# Mutations in a minibinder designed against exosporium protein C

The target was exosporium protein C from Bacillaceae.

Target sequence: MLDFQTVQPRNSTNPGDPEPIPHSPNRLTLATLIVTIPRFITINTVELIATVGVQGLSGTSQLKFRIFRDGAQIFQTQTGVESDPTSEVFYIETFQAIDNNLRFGTHTFVLTVENATAGTEAAVVGPISFSALAIRRGRTGSEGSCD

Starting binder sequence: SRRLREILASAPFSIRRGYAKLQNILAYMLEELGDEDPEGVRQAVEVQLRRFEEIAEQLLEAAQ

All structures and binding effects described here were predicted by computation, and none was measured.

## 1. p.Asp35Tyr

Asp35, in the binder's second helix, only grazed target Thr140. The calculation disfavored its replacement with tyrosine, and the starting design remained the parent, the best design so far and the basis for the next. Tyr35 merely brushed target Gly141, suggesting that this loop offered little surface for an aromatic ring to cover.

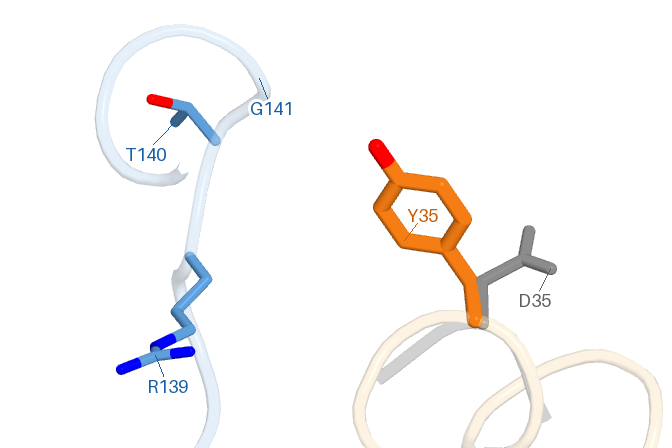
The p.Asp35Tyr site near target Arg139, Thr140 and Gly141, with the old side chain gray, the new one orange and target residues blue. Throughout, dashed lines are the polar contacts of just the one model drawn; a bond that most other predictions lack is treated as absent in the text.

## 2. p.Glu36Asp

Binder Glu36, late in helix 2, packed against target Arg137, formed a salt bridge with it and hydrogen-bonded to target Gly138 and Arg139. With aspartate, the modelled interface improved, and this design became the parent.

Asp36 kept the packing and salt bridge and bonded to the backbone of target Arg139, while the backbone of binder Glu32 gained a hydrogen bond to target Arg137. The shorter acid may have let the helix settle closer to this positively charged loop.

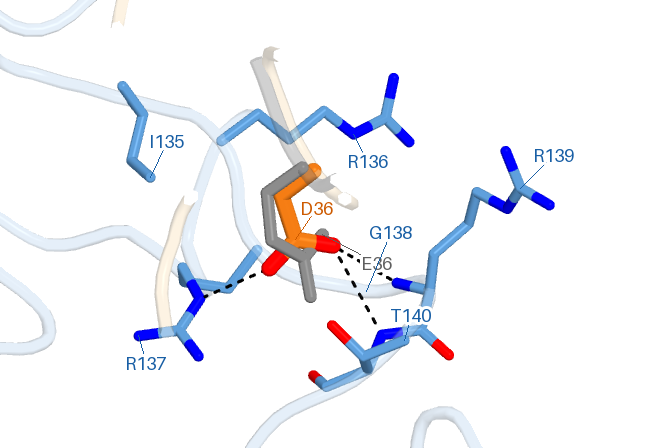
The p.Glu36Asp site beside target residues Ile135 through Thr140.

## 3. p.Met29Leu + p.Gln48Asn + p.Ile55Pro

Binder Met29, in helix 2, lay against target Glu47 and Ile49. In helix 3, Gln48 touched target Ile49 and hydrogen-bonded to Ser131, while Ile55 rested on target Thr51, Ile92 and Pro127. The combination was strongly disfavored by the calculation and was dropped.

No reliable binding arrangement emerged. Proline was a plausible cause, since it lacks the backbone amide hydrogen that a helix needs, but this design did not separate the mutations.

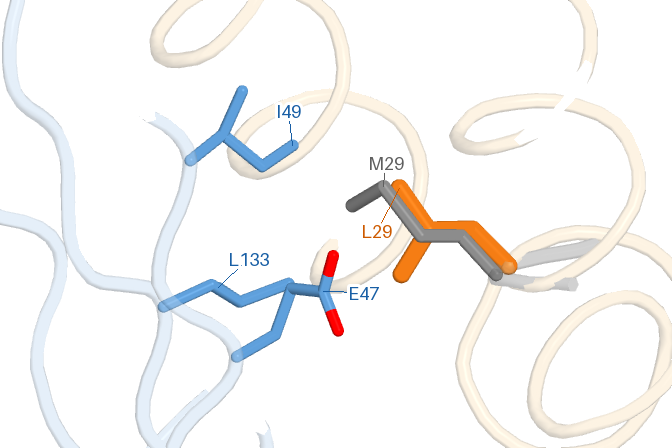
The p.Met29Leu site near target Glu47, Ile49 and Leu133, with the variant overlaid on the earlier design's pose.

## 4. p.Ile15Asp + p.Ile25Asn + p.Ile55Ala

These binder isoleucines all met the target's strands: Ile15 at Ile92, Ile25 at Ile49, Thr94, Phe95 and Gln96, and Ile55 at Thr51, Ile92 and Pro127. The modelled interface deteriorated sharply, so the parent was kept.

The variant could not be placed with confidence. Exchanging large nonpolar side chains for charged, polar or small ones probably removed too much hydrophobic packing, although each mutation's share was unknown.

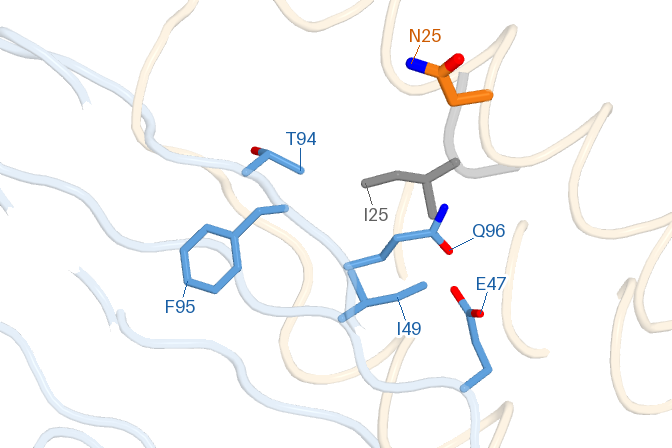
The p.Ile25Asn site near target Ile49, Thr94, Phe95 and Gln96, with the variant superimposed on the earlier design's pose.

## 5. p.Val41Arg

Val41, in binder helix 3, made only marginal contact with target Leu133. Arginine was heavily disfavored by the calculation and was not retained. The variant had no dependable pose, which the loss of so light a contact did not explain. A long, charged side chain may have disturbed packing between the binder's own helices.

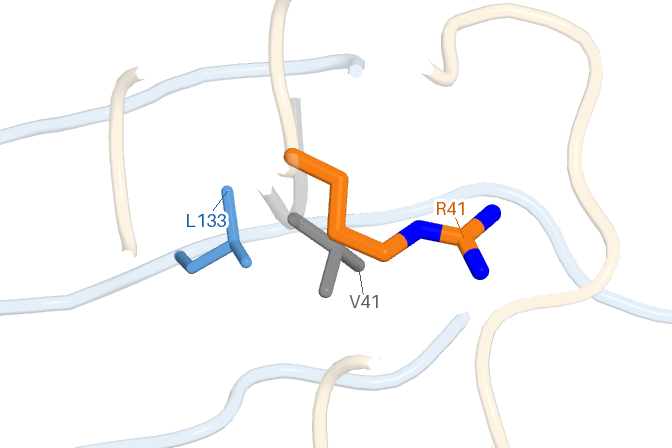
The p.Val41Arg site and target Leu133.

## 6. p.Gln48Asn

Binder Gln48 lay against target Ile49 and hydrogen-bonded to target Ser131. Tested alone, asparagine was favored by the calculation and was carried forward.

Asn48 preserved both interactions, and binder Ala44 now packed against target Leu133. A shorter amide may have drawn helix 3 nearer the sheet while still reaching the serine. The result also pointed to the other mutations as the likelier source of the loss in design 3.

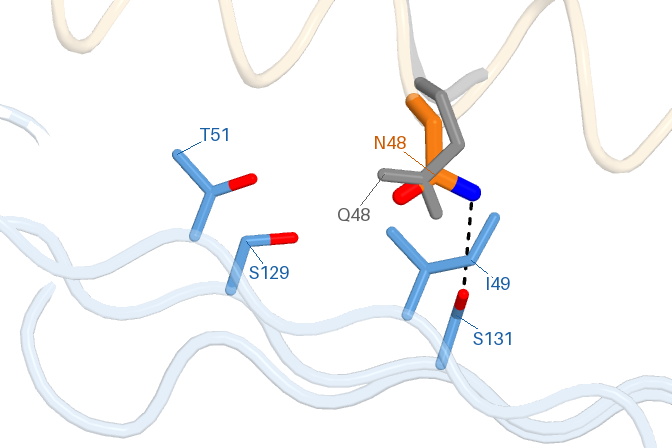
The p.Gln48Asn site with target Ile49, Thr51, Ser129 and Ser131.

## 7. p.Ile55Met

Binder Ile55 covered target Thr51, Ile92 and Pro127. With methionine, the modelled interface was essentially unchanged, and the parent stood.

Met55 reached the same residues, although packing was lost between binder Met29 and target Ile49 and between binder Ala44 and target Leu133. The patch appeared to accept either sizeable hydrophobic side chain.

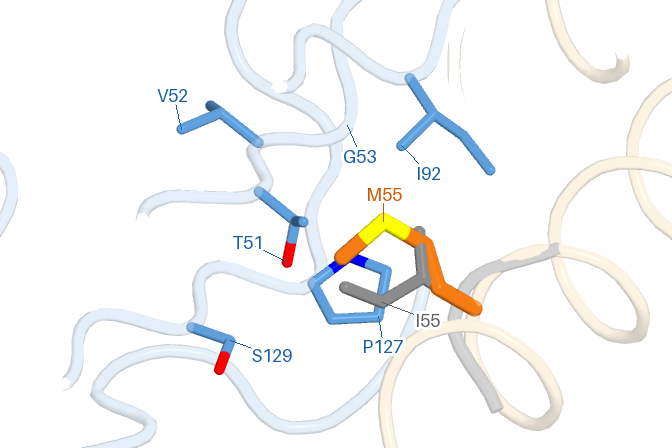
The p.Ile55Met site among target Thr51, Gly53, Ile92 and Pro127.

## 8. p.Asp36Glu

Binder Asp36 packed against target Arg137 and paired with its charge. Restoring glutamate was neither favored nor disfavored by the calculation, so aspartate stayed.

Glu36 kept the salt bridge and added a hydrogen bond to the backbone of target Gly138, while binder Met29, Leu33 and Arg51 lost contact or bonding with target Ile49, Glu47 and Gln8, respectively. Since either acid served here, the advantage of aspartate in design 2 may have depended on the rest of the sequence.

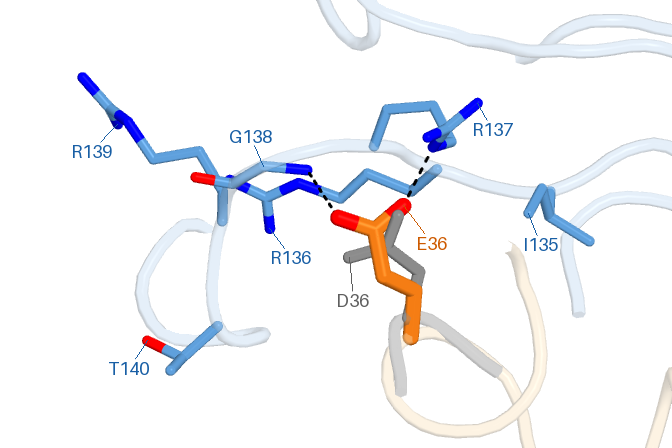
The p.Asp36Glu site with target Arg137, Gly138 and their neighbors.

## 9. p.Val41Glu

Binder Val41 lay just within reach of target Leu133. Glutamate caused a large deterioration in the modelled interface and was discarded. As with arginine, no trustworthy pose was found. Because both charges fared badly, the position probably needed a compact, nonpolar residue, perhaps to support the binder's fold.

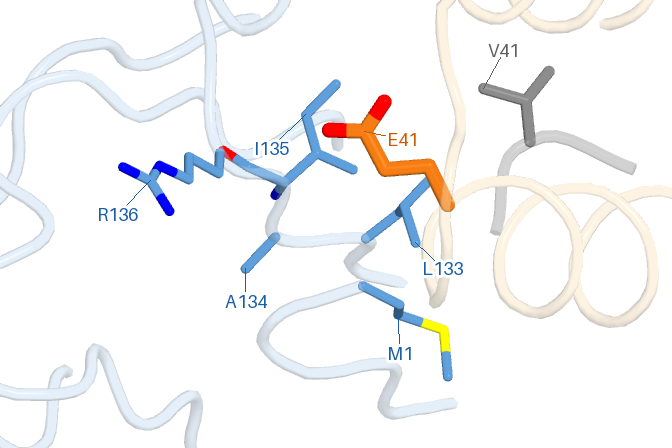
The p.Val41Glu site near target Met1, Leu133 and Ile135, with the variant laid over the earlier design's pose.

## 10. p.Glu32Met

Glu32, in binder helix 2, hydrogen-bonded to target Arg137 through its backbone. The calculation strongly disfavored methionine, leaving the parent in place.

The variant's position on the target was uncertain. The contacts did not account for this, since methionine could make the same backbone bond. Removing a negative charge near the target's arginine-rich loop was one possible cause.

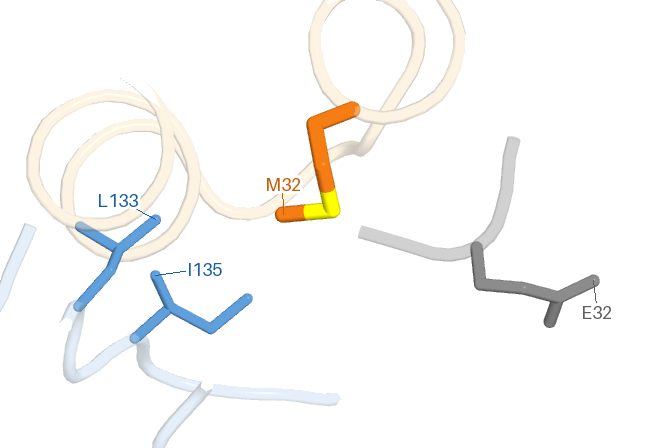
The p.Glu32Met site near target Leu133 and Ile135, with the variant overlaid on the earlier design's pose.

## 11. p.Ile25Gln + p.Leu33Gln + p.Phe52Met

In binder helix 2, Ile25 contacted target Ile49, Phe95 and Gln96, and Leu33 contacted target Glu47, Ile135 and Arg137. Phe52, in helix 3, leaned on target Ile92. The modelled interface deteriorated severely, and none of the mutations was kept.

No confident complex was predicted. Polar amides probably suited the isoleucine-bearing strands poorly, and methionine lacked phenylalanine's broad, rigid face, but no single mutation could be blamed.

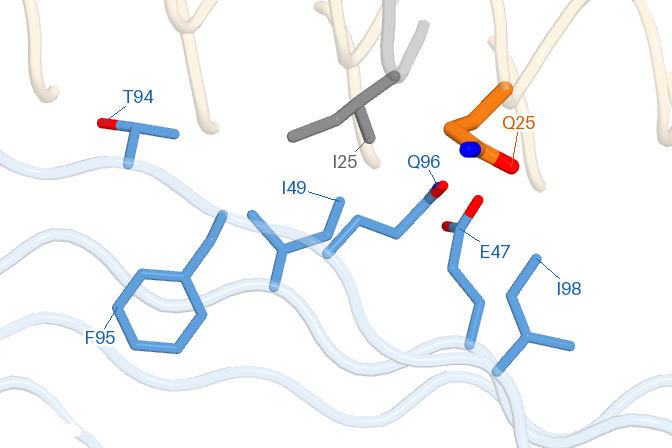
The p.Ile25Gln site with target Ile49, Phe95, Gln96 and nearby residues.

## 12. p.Leu22Ile

Leu22, in binder helix 2, packed against target Thr94. Its isomer was disfavored by the calculation, so leucine was retained.

Ile22 only skimmed target Ile49 and Thr94, and binder Leu33 lost its packing against target Arg137. Isoleucine branches closer to the backbone, which likely kept it from filling the space as leucine had.

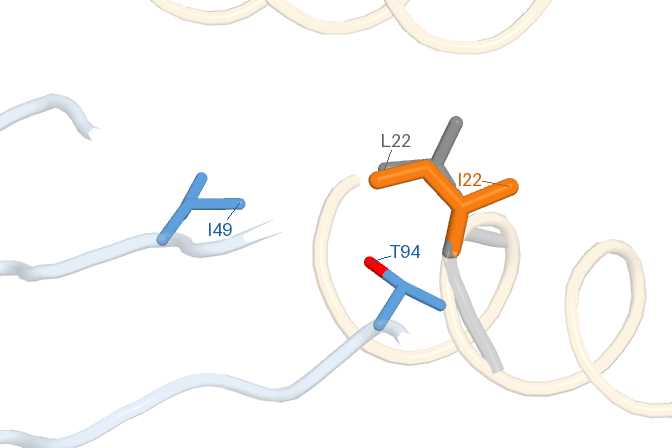
The p.Leu22Ile site opposite target Ile49 and Thr94.

## 13. p.Arg51His + p.Ala62Leu + p.Ala63Ser

In binder helix 3, Arg51 hydrogen-bonded to target Thr6, Gln8, Ser129 and the backbone of Val7. Near the helix end, Ala62 touched target Pro15 and Phe90, and Ala63 also touched that phenylalanine. Together, the mutations improved the modelled interface, giving a new parent.

His51 retained hydrogen bonds and packing with target Gln8 and Ser129. Leu62 reached target Gly16, Phe90 and Val125, and Ser63 stayed against Phe90. Binder Val47 and Gln58 gained packing against target Thr6 and Pro127, respectively, while binder Leu59 left target Thr13. Fuller coverage of the nonpolar patch around target Phe90 may have helped, but the gain belonged to the set as a whole.

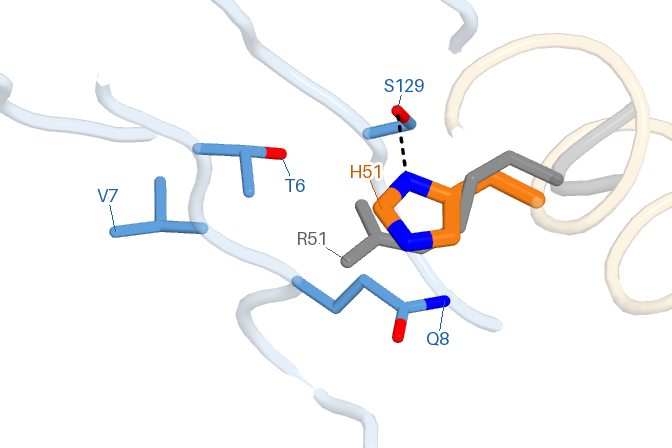
The p.Arg51His site with target Thr6, Val7, Gln8 and Ser129.

## 14. p.Ser14His + p.Leu26Arg + p.Ala56Gly

Ser14, early in binder helix 2, hydrogen-bonded to target Glu88 and the backbones of Phe90 and Ile92, and packed against Glu88 and Tyr91. Binder Leu26 and Ala56 lightly touched target Ile49 and Ile92, respectively. This set was strongly disfavored by the calculation and was set aside.

His14 still bonded to target Glu88 and packed along the strand, but the bonds to target Phe90 and Ile92 disappeared. Arg26 and Gly56 made no lasting target contact. Binder Tyr28 gained target Gln96, whereas binder Pro12 and Phe13 lost target Glu88, and binder Ile55 lost target Thr51. Histidine may have crowded the strand, and arginine and glycine may have loosened the helical bundle; these effects were not separated.

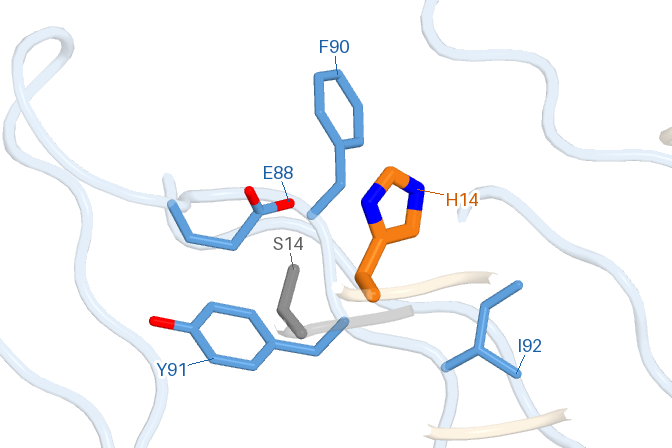
The p.Ser14His site alongside target Glu88, Phe90, Tyr91 and Ile92.

## 15. p.Asp35Asn

Binder Asp35 brushed target Thr140 and Gly141. Asparagine made no appreciable difference to the modelled interface and was not adopted. Asn35 made only faint contact with target Arg139. Considered with design 1, this suggested that a small polar side chain suited the position, with or without a charge.

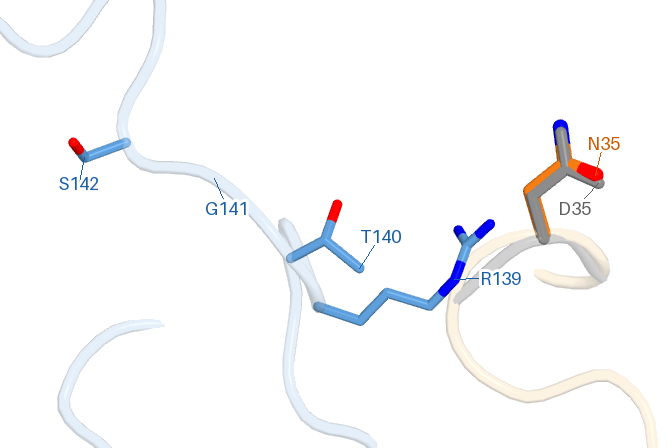
The p.Asp35Asn site near target Arg139, Thr140, Gly141 and Ser142.

## 16. p.Leu62Val

Binder Leu62 rested on target Gly16, Phe90 and Val125. The modelled interface deteriorated with valine, and the parent was kept.

Val62 touched target Thr13, Pro15 and Phe90 but no longer packed against Val125. Binder Leu59 regained target Thr13, and binder Gln58 lost target Pro127, reversing shifts seen in design 13. Leucine's longer reach and greater helix propensity probably both contributed to its advantage.

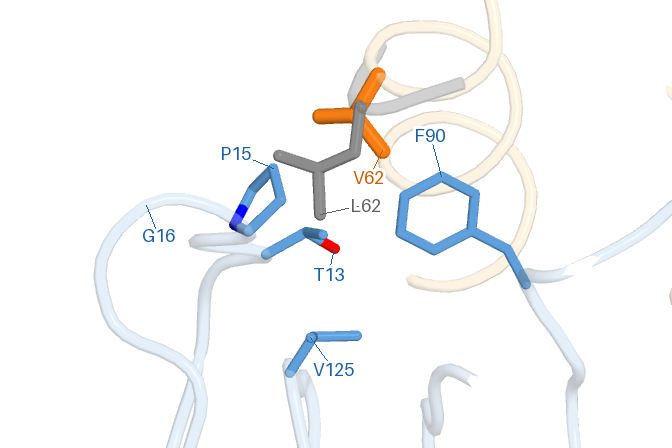
The p.Leu62Val site with target Thr13, Pro15, Gly16, Phe90 and Val125.

## Best design and the target's preferences

Design 13 was the best overall, carrying p.Glu36Asp + p.Gln48Asn + p.Arg51His + p.Ala62Leu + p.Ala63Ser. Its interface was predicted with confidence, and the calculation greatly favored it over the starting design.

Final binder sequence: SRRLREILASAPFSIRRGYAKLQNILAYMLEELGDDDPEGVRQAVEVNLRHFEEIAEQLLELSQ

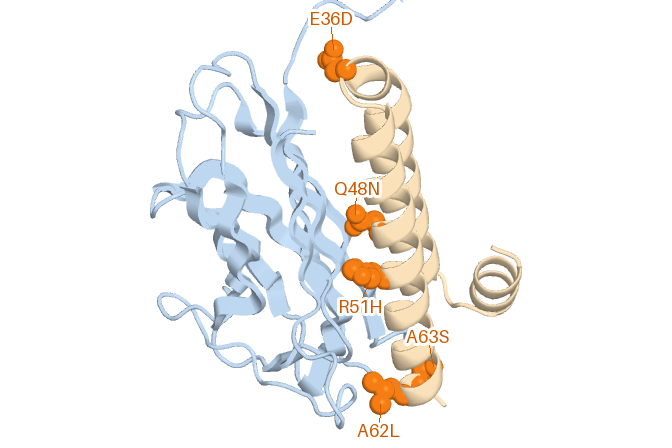
The whole final complex, with the target pale blue, the binder pale orange and side chains that differ from the start as orange spheres.

The predictions favored a broad hydrophobic face laid across the target's strands. Binder Ile25 and Met29 covered target Ile49, Leu33 met target Ile135, and Ile15, Phe52, Ile55 and Leu59 surrounded target Ile92, although most of these were tested only in combination or not at all. Shape also counted: leucine was preferred to isoleucine at binder position 22, against target Thr94, and to valine at position 62, against target Phe90 and Val125. Position 55 accepted isoleucine or methionine.

Among polar contacts, the predictions favored an acid at binder position 36 facing target Arg137 and a short amide at position 48 facing target Ser131. The best design also used binder His51 against target Gln8 and Ser129, and binder Ser14 along the target segment from Glu88 to Ile92.

The calculation weighed against either charge at binder position 41, methionine in place of Glu32 and tyrosine at position 35. It also disfavored combinations that made the hydrophobic face polar or put proline or glycine into helix 3.